The target is the regulatory protein Spx from Phytoplasma.

Target sequence: MVFIYTTNRCSSCQKAKKWLELHNIHYKEKNLNNFTLTESDIDLILSYEEIDFTKIISTRSKIFKEQQIDLFSLKTQQVKKFIVKNPGICKKPIICNSKSIVIGYNQEDIRIFMPKNLRQYIIRNNISIKNNSYIKKIKKYFSDLRKNQ

Starting minibinder sequence: MDEEERFILTLILYVFLSIKIAQEEIAAARRRGGRAGEARVAELQRELAEHRARIRELAAKLERHQRAKQ

The two are predicted to dock like this:
Amino acid sequence: MVFIYTTNRCSSCQKAKKWLELHNIHYKEKNLNNFTLTESDIDLILSYEEIDFTKIISTRSKIFKEQQIDLFSLKTQQVKKFIVKNPGICKKPIICNSKSIVIGYNQEDIRIFMPKNLRQYIIRNNISIKNNSYIKKIKKYFSDLRKNQ
Amino acid sequence: MDEEERFILTLILYVFLSIKIAQEEIAAARRRGGRAGEARVAELQRELAEHRARIRELAAKLERHQRAKQ
Repeated sequence: MVFIYTTNRCSSCQKAKKWLELHNIHYKEKNLNNFTLTESDIDLILSYEEIDFTKIISTRSKIFKEQQIDLFSLKTQQVKKFIVKNPGICKKPIICNSKSIVIGYNQEDIRIFMPKNLRQYIIRNNISIKNNSYIKKIKKYFSDLRKNQ
Repeated sequence: MDEEERFILTLILYVFLSIKIAQEEIAAARRRGGRAGEARVAELQRELAEHRARIRELAAKLERHQRAKQ
């Protein structure tokens, strides 16, 4: 199951959702404008390898720039509580499944959410999205469906 | 070909691939057998039905889009 943390008015979030939809990847959206971020959500995000608060916090955000205290010098529990109260400090989108996390939208990085069996099938069969031979296979599939009605 | 037509065709391709993969997994689960194999087949058959319904819906969407361009 793929989860995506988003906000309203986030072009990178829209690009990520469109990429998942185009590749027929099911996902559940946690839009922070309608969803209450919890300490458990933050613990989940921090559970991935090589993830810490420097990866999660947007130093470009207004909330971060307005702080007089260095958030990176605080204890983990203090930072978690701050993020829960101020979720707008987070980078967006945050995309994860059981094994992997990607923060932000990048066309190469998001490919990690391509199902392994789908990727292996594409490679094994030398499939290209621009290859017209698959249009013929699709047409035959529709023809077979009509005959089985 | 416009952007929407390309998007619909690409999505149809990925749904079609999902169908082919599920069919291969059903065959593999049947070879393994047992209660776990039977449970996996039932799960995959539900997924197949969902993919088939979606590809019919996308095919209808593509046809409507192509007619609107005439």

All structures and outcomes here are computed rather than measured, with each effect judged by comparing predicted interfaces.

## Trial 1

The binder takes two edits, F to Y at position 16 and R to L at position 54. F16, on its first helix, lies against target K137 and Y141, while R54, on its second, hydrogen-bonds to target N24. The pair is predicted to be severely damaging, and no reliable bound arrangement emerges. A buried hydroxyl or the missing hydrogen bond could be responsible.

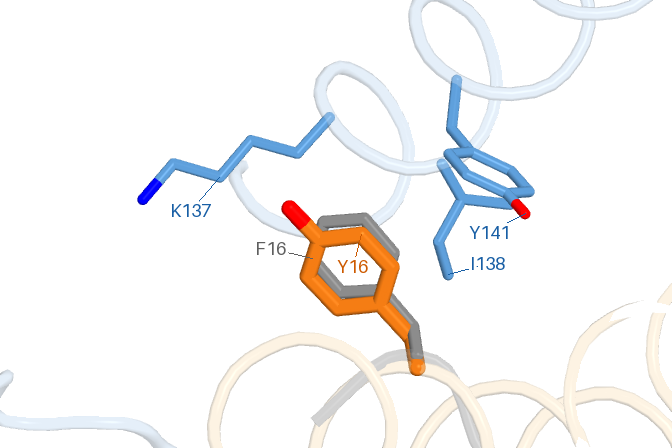
F to Y at position 16, overlaid on the earlier pose, with the old side chain gray, the new one orange and target K137, I138 and Y141 blue. Dashes in these pictures mark polar contacts in a single prediction; a bond that most other predictions lack is treated as absent in the text.

## Trial 2

R to E at position 6 reverses the charge of a first-helix residue with no lasting target contact. The edit is predicted to be tolerated, with essentially no change, and the starting design stays. E6 also makes no consistent contact, which probably explains why its charge matters little.

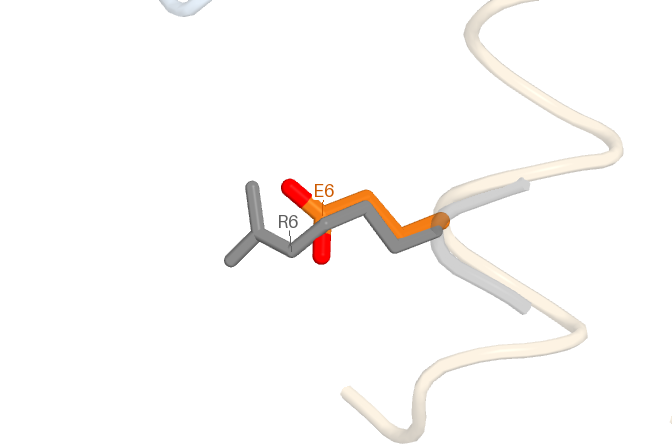
R to E at position 6, with no target residue near enough to draw.

## Trial 3

On the second helix, R to F at position 54 replaces the hydrogen-bond donor to target N24, and A to L at position 59 enlarges a residue touching target F142. Together they are predicted to be very damaging. The binder cannot be placed with confidence, and the loss of a polar group cannot be separated from the added bulk.

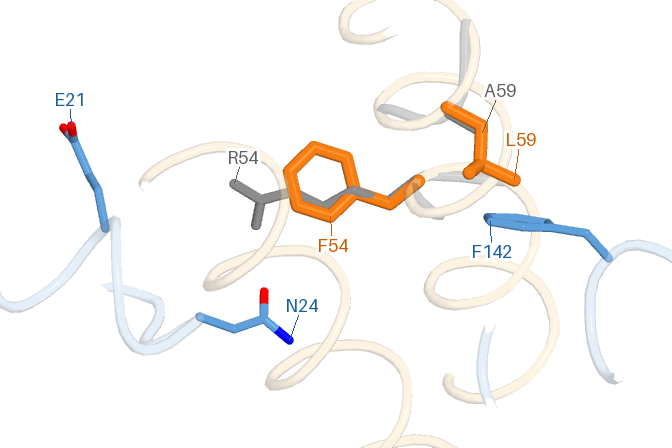
R to F at position 54 and A to L at position 59, overlaid on the earlier pose near target E21, N24 and F142.

## Trial 4

F to E at position 16 exchanges the ring lying against target K137 and Y141 for an acid. This is predicted to be strongly damaging, leaving no dependable model of the complex. Despite the nearby lysine, the site likely needs a nonpolar surface against the tyrosine ring and the lysine's carbon chain.

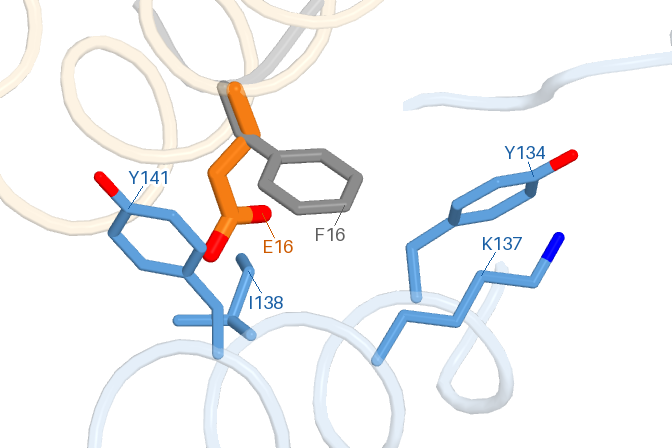
F to E at position 16, overlaid on the earlier pose among target Y134, K137, I138 and Y141.

## Trial 5

A to T at position 59 alters the small side chain resting on target F142. The edit is predicted to be highly damaging, and the binding geometry becomes uncertain. Threonine's hydroxyl may be poorly suited to this aromatic neighbour.

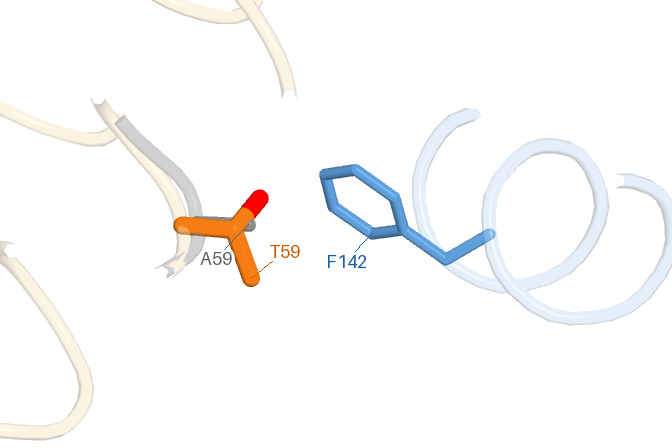
A to T at position 59, overlaid on the earlier pose beside target F142.

## Trial 6

The first helix receives K to P at position 20 and A to E at position 28. K20 leans on target Y121, whereas A28 has no regular partner. The combination is predicted to be severely damaging and yields no trustworthy placement. Proline, which interrupts a helix's backbone hydrogen bonds, is a plausible cause, although neither edit is tested alone.

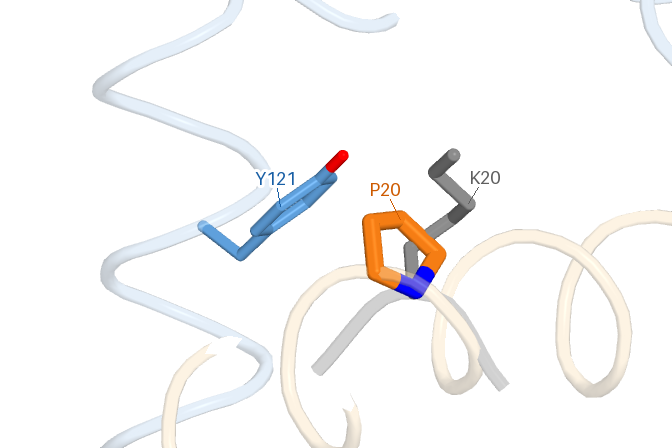
K to P at position 20, overlaid on the earlier pose beside target Y121.

## Trial 7

I to T at position 21 changes a first-helix residue nestled among target N117, L118 and Y121. It is predicted to be very damaging, with no clear bound arrangement. Threonine is smaller and more polar, and burying its hydroxyl against leucine and tyrosine may be costly.

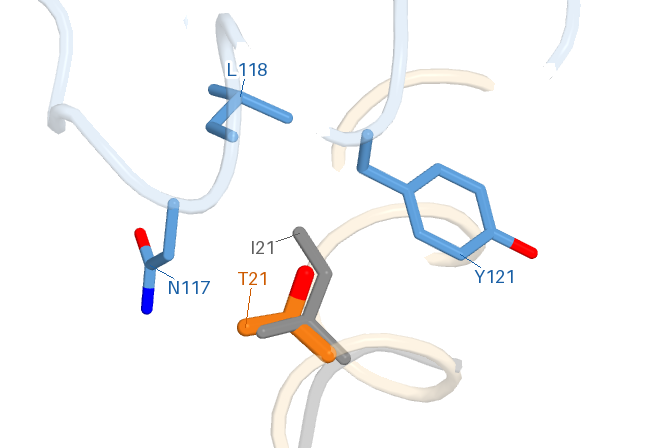
I to T at position 21, overlaid on the earlier pose near target N117, L118 and Y121.

## Trial 8

This trial combines I to T at position 12, which touches target I138 from the first helix, with R to M at position 54, which hydrogen-bonds to target N24. The pair is predicted to be damaging. The new contacts cannot be read reliably, but reduced nonpolar packing and the loss of a hydrogen-bond donor could both contribute.

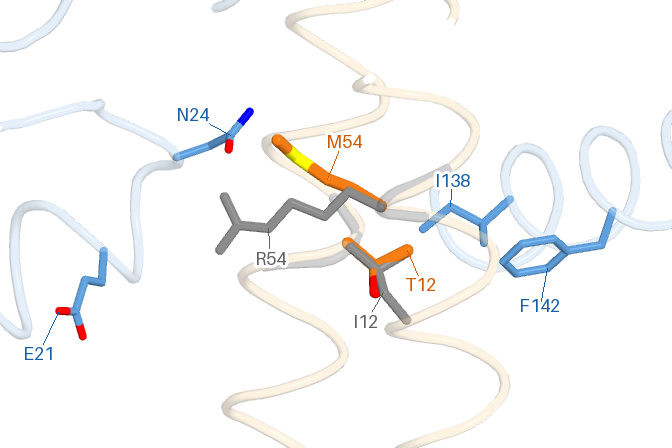
I to T at position 12 and R to M at position 54, overlaid on the earlier pose near target E21, N24, I138 and F142.

## Trial 9

R to E at position 6 comes with I to V at position 21. R6 has no stable partner, and I21 sits against target N117, L118 and Y121. The pair is predicted to be advantageous, and both edits enter the best design so far.

V21 keeps the same neighbours, E6 stays unengaged, and binder Y14 gains contact with target M114. Because E6 alone is neutral, valine is the likelier contributor. It has nearly the shape of threonine, suggesting that polarity, more than size, is the problem in trial 7.

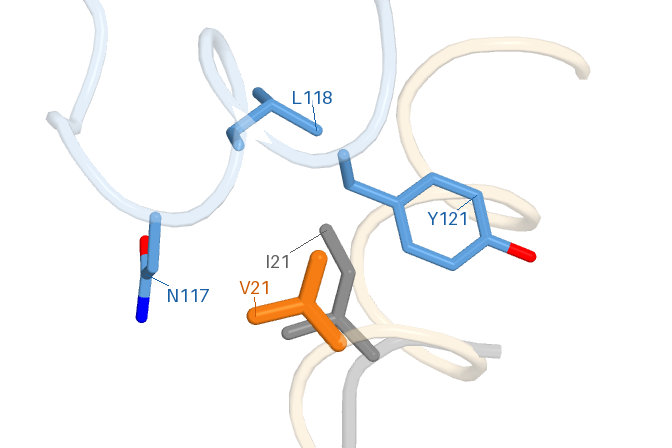
I to V at position 21, with target N117, L118 and Y121.

## Trial 10

T to Y at position 10 puts a large ring where the first helix meets target L22. The change is predicted to be strongly damaging. Y10 retains L22 and also reaches target I129, so the contacts alone do not explain the result. The ring may be too bulky for the helix to seat well.

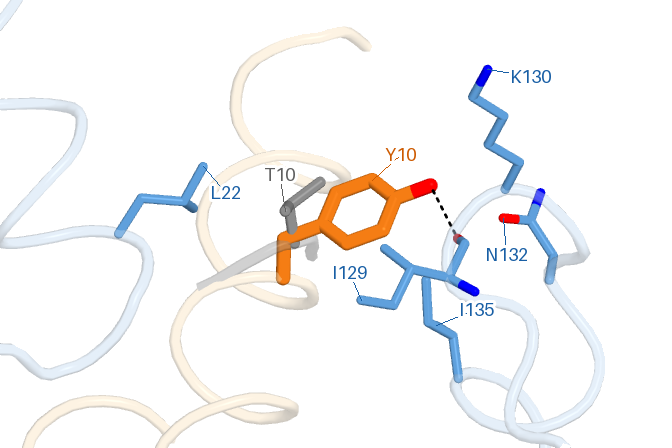
T to Y at position 10, with target L22, I129, K130, N132 and I135.

## Trial 11

I to L at position 55 reshapes a second-helix residue that touches target F142 in the best design so far. Predicted to be tolerated but neutral, it is not kept. L55 contacts both Y141 and F142 of the target, whose rings seem to accept either branching pattern.

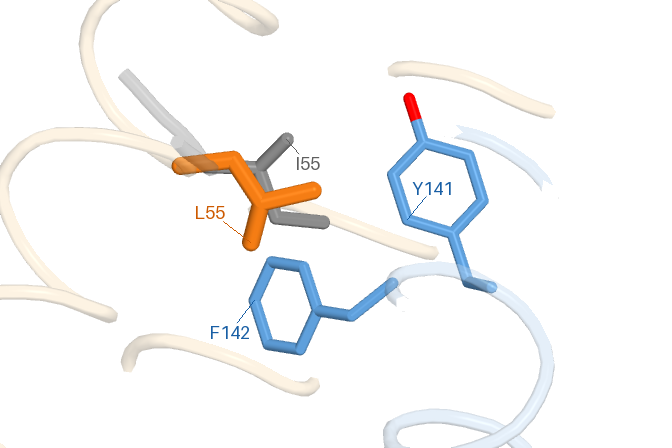
I to L at position 55, with target Y141 and F142.

## Trial 12

R to Q at position 56 shortens and neutralizes a second-helix side chain lying against target L145. The edit is predicted to be tolerated, making little difference, and is not carried forward. Q56 has no persistent target contact, so the arginine's packing probably contributes little.

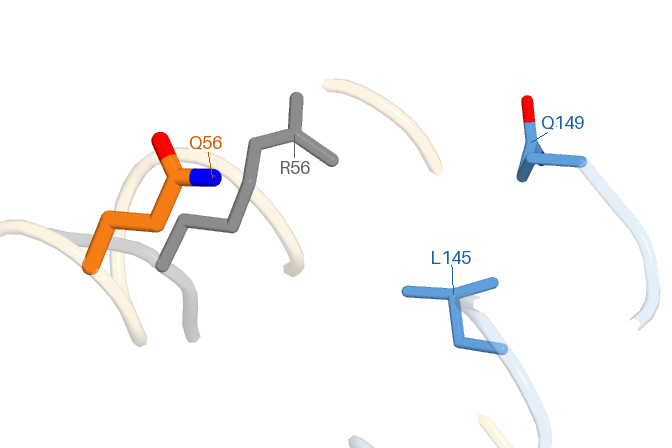
R to Q at position 56, with target L145 and Q149.

## Trial 13

A to I at position 59 adds nonpolar bulk beside target F142. This is predicted to be tolerated without benefit, so alanine stays. I59 reaches target K139 as well as F142, and binder I55 gains target I138. However, binder I12 loses target F142, and binder E63 loses its salt bridge to target R146, so the changes may cancel. Isoleucine branches like threonine, which points to polarity as the trouble in trial 5, though the parent designs differ.

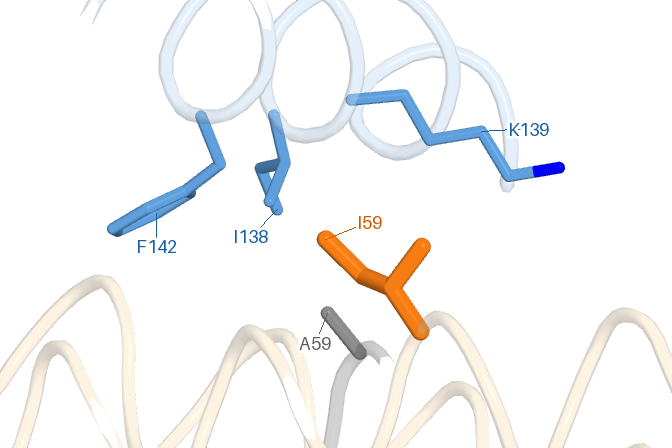
A to I at position 59, with target I138, K139 and F142.

## Trial 14

The edits are I to L at position 12 and V to A at position 15, both on the first helix. I12 touches target I138 and F142, and V15 rests on target N24. Together they are predicted to be highly damaging, and the binder finds no convincing placement. Either the shifted branch or the thinner packing on N24 might loosen the fit.

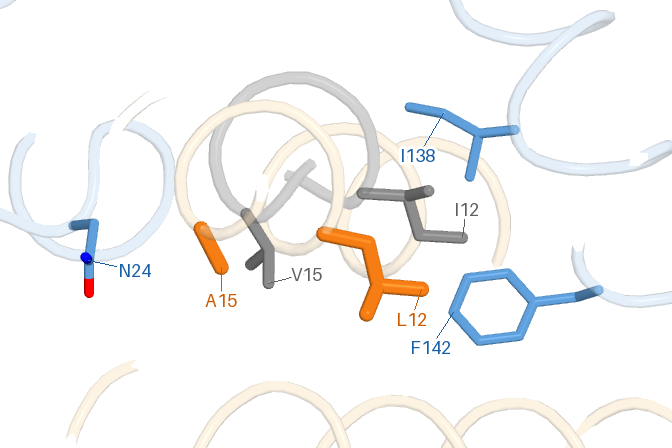
I to L at position 12 and V to A at position 15, with target N24, I138 and F142.

## Trial 15

L to V at position 11 shortens a first-helix residue touching target L22 and N24. The edit is predicted to be advantageous and joins the best design so far. V11 contacts only L22, binder F7 gains target E21, and binder S18 loses its hydrogen bond to target N24. Removing leucine's wide, forked tip may let the helix settle more comfortably.

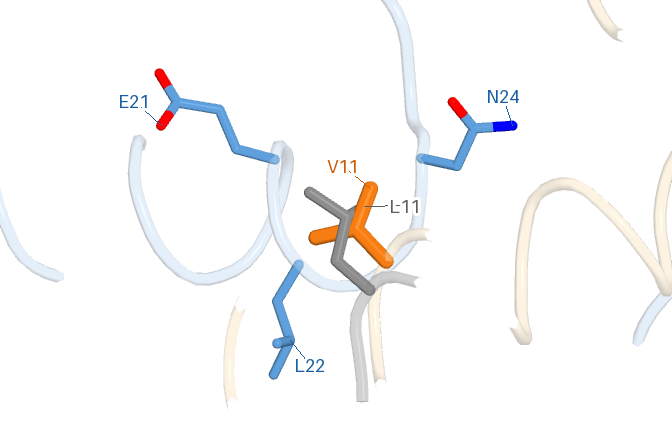
L to V at position 11, with target E21, L22 and N24.

## Trial 16

V to L at position 15 lengthens the side chain resting on target N24. It is predicted to be damaging. L15 still touches N24, and binder V11 gains a backbone hydrogen bond to that residue. Binder F16 and L17 pick up target I138 and I127, respectively, while binder Y14 and L17 lose target M114 and Y121. The larger side chain may nudge the helix into a less favorable position.

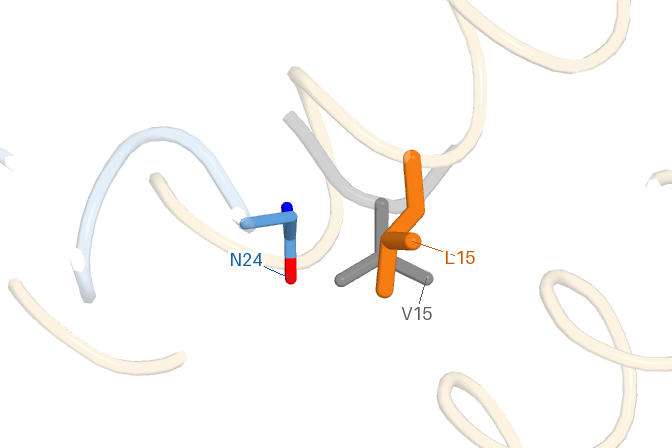
V to L at position 15, with target N24.

## Trial 17

T to V at position 10 removes a hydroxyl beside target L22, and E to Q at position 25 neutralizes the first-helix residue that hydrogen-bonds to target N117. The pair is predicted to be severely damaging, with no well-defined complex. Both edits roughly preserve shape, so polar chemistry probably matters at one or both sites.

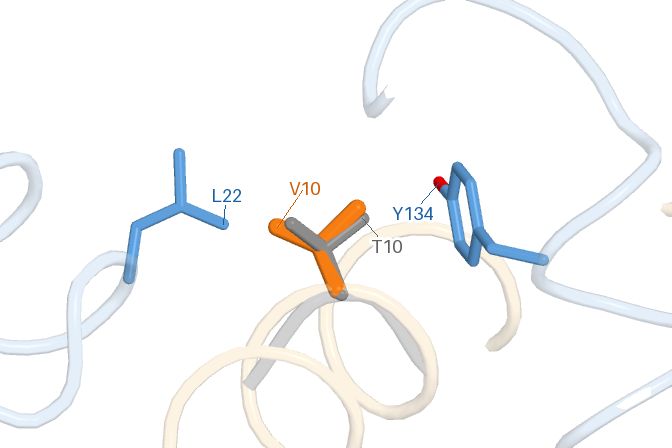
T to V at position 10, overlaid on the earlier pose near target L22 and Y134.

## Trial 18

The first helix takes V to Q at position 11 and L to F at position 13. V11 touches target L22, and L13 lies against target I129 and Y134. The combination is predicted to be advantageous and becomes the best design so far.

Q11 lies along target E21 and L22, hydrogen-bonds to the E21 backbone and makes a backbone hydrogen bond with target N24. F13 keeps leucine's partners and adds target I127 and I138. Binder E6, L9 and Y14 gain target I135, I138 and I122, respectively, while binder Y14, L17 and I55 lose target M114, Y121 and F142. Glutamine's hydrogen bonding and the ring's broader nonpolar coverage could each help, but their effects are not separated.

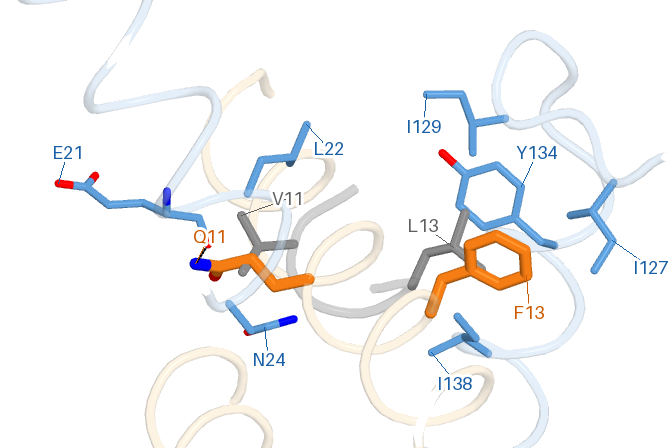
V to Q at position 11 and L to F at position 13, with target E21, L22, N24, I127, I129, Y134 and I138.

## Trial 19

I to A at position 12 trims the side chain touching target I138 and F142. The edit is predicted to be tolerated, with no real gain, and isoleucine stays. A12 keeps only F142, and binder E6 and L9 lose target I135. Binder I55 now meets target Y141 and F142, which may compensate.

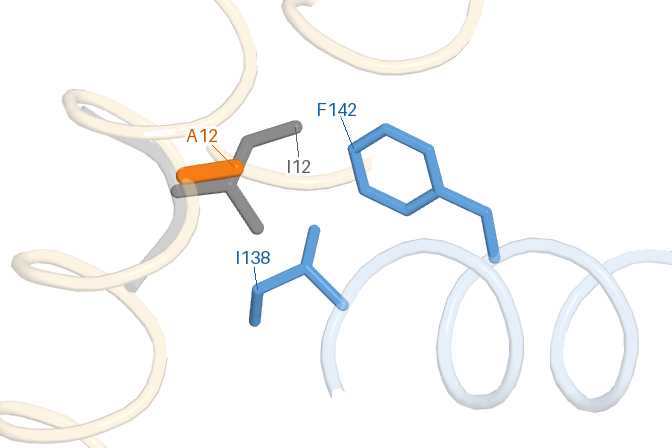
I to A at position 12, with target I138 and F142.

## The resulting design

The best design overall comes from trial 18 and is predicted to be far better than the start, with a confidently modelled interface. It carries R to E at position 6, L to Q at position 11, L to F at position 13 and I to V at position 21.

Final sequence: MDEEEEFILTQIFYVFLSIKVAQEEIAAARRRGGRAGEARVAELQRELAEHRARIRELAAKLERHQRAKQ

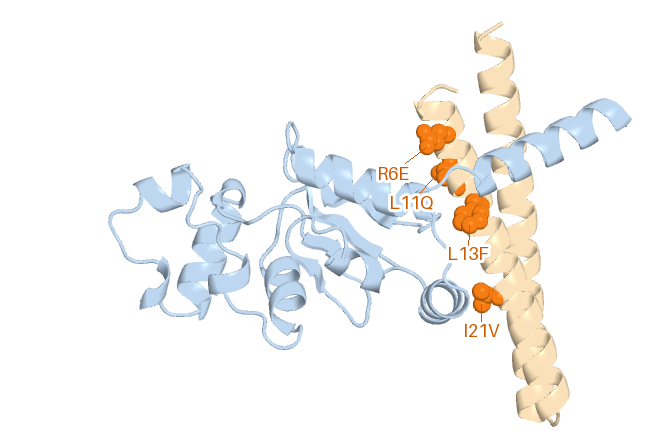
The whole final complex, with the target pale blue, the binder pale orange and side chains that differ from the start as orange spheres.

## What the target wants

The predictions favor a first helix with a largely nonpolar binding face. Binder F13 covers target I127, I129, Y134 and I138, alongside binder Y14 and L17, which are never varied. Position 16 favors a nonpolar ring against target Y141, and position 21 a compact hydrophobic side chain against target L118 and Y121.

Around this core, the favored design makes hydrogen bonds from binder T10 to target Y134, Q11 to target E21 and N24, E25 to target N117, and R54 to target N24, although no trial isolates their individual value. Valine suits binder position 15, while positions 6, 12, 55, 56 and 59 each allow some variation.

The predictions argue against an acid at binder position 16, threonine at 21 or 59, a large ring at 10 and leucine at 15. On the weaker evidence of paired edits, they also favor retaining binder R54 and keeping proline out of the first helix.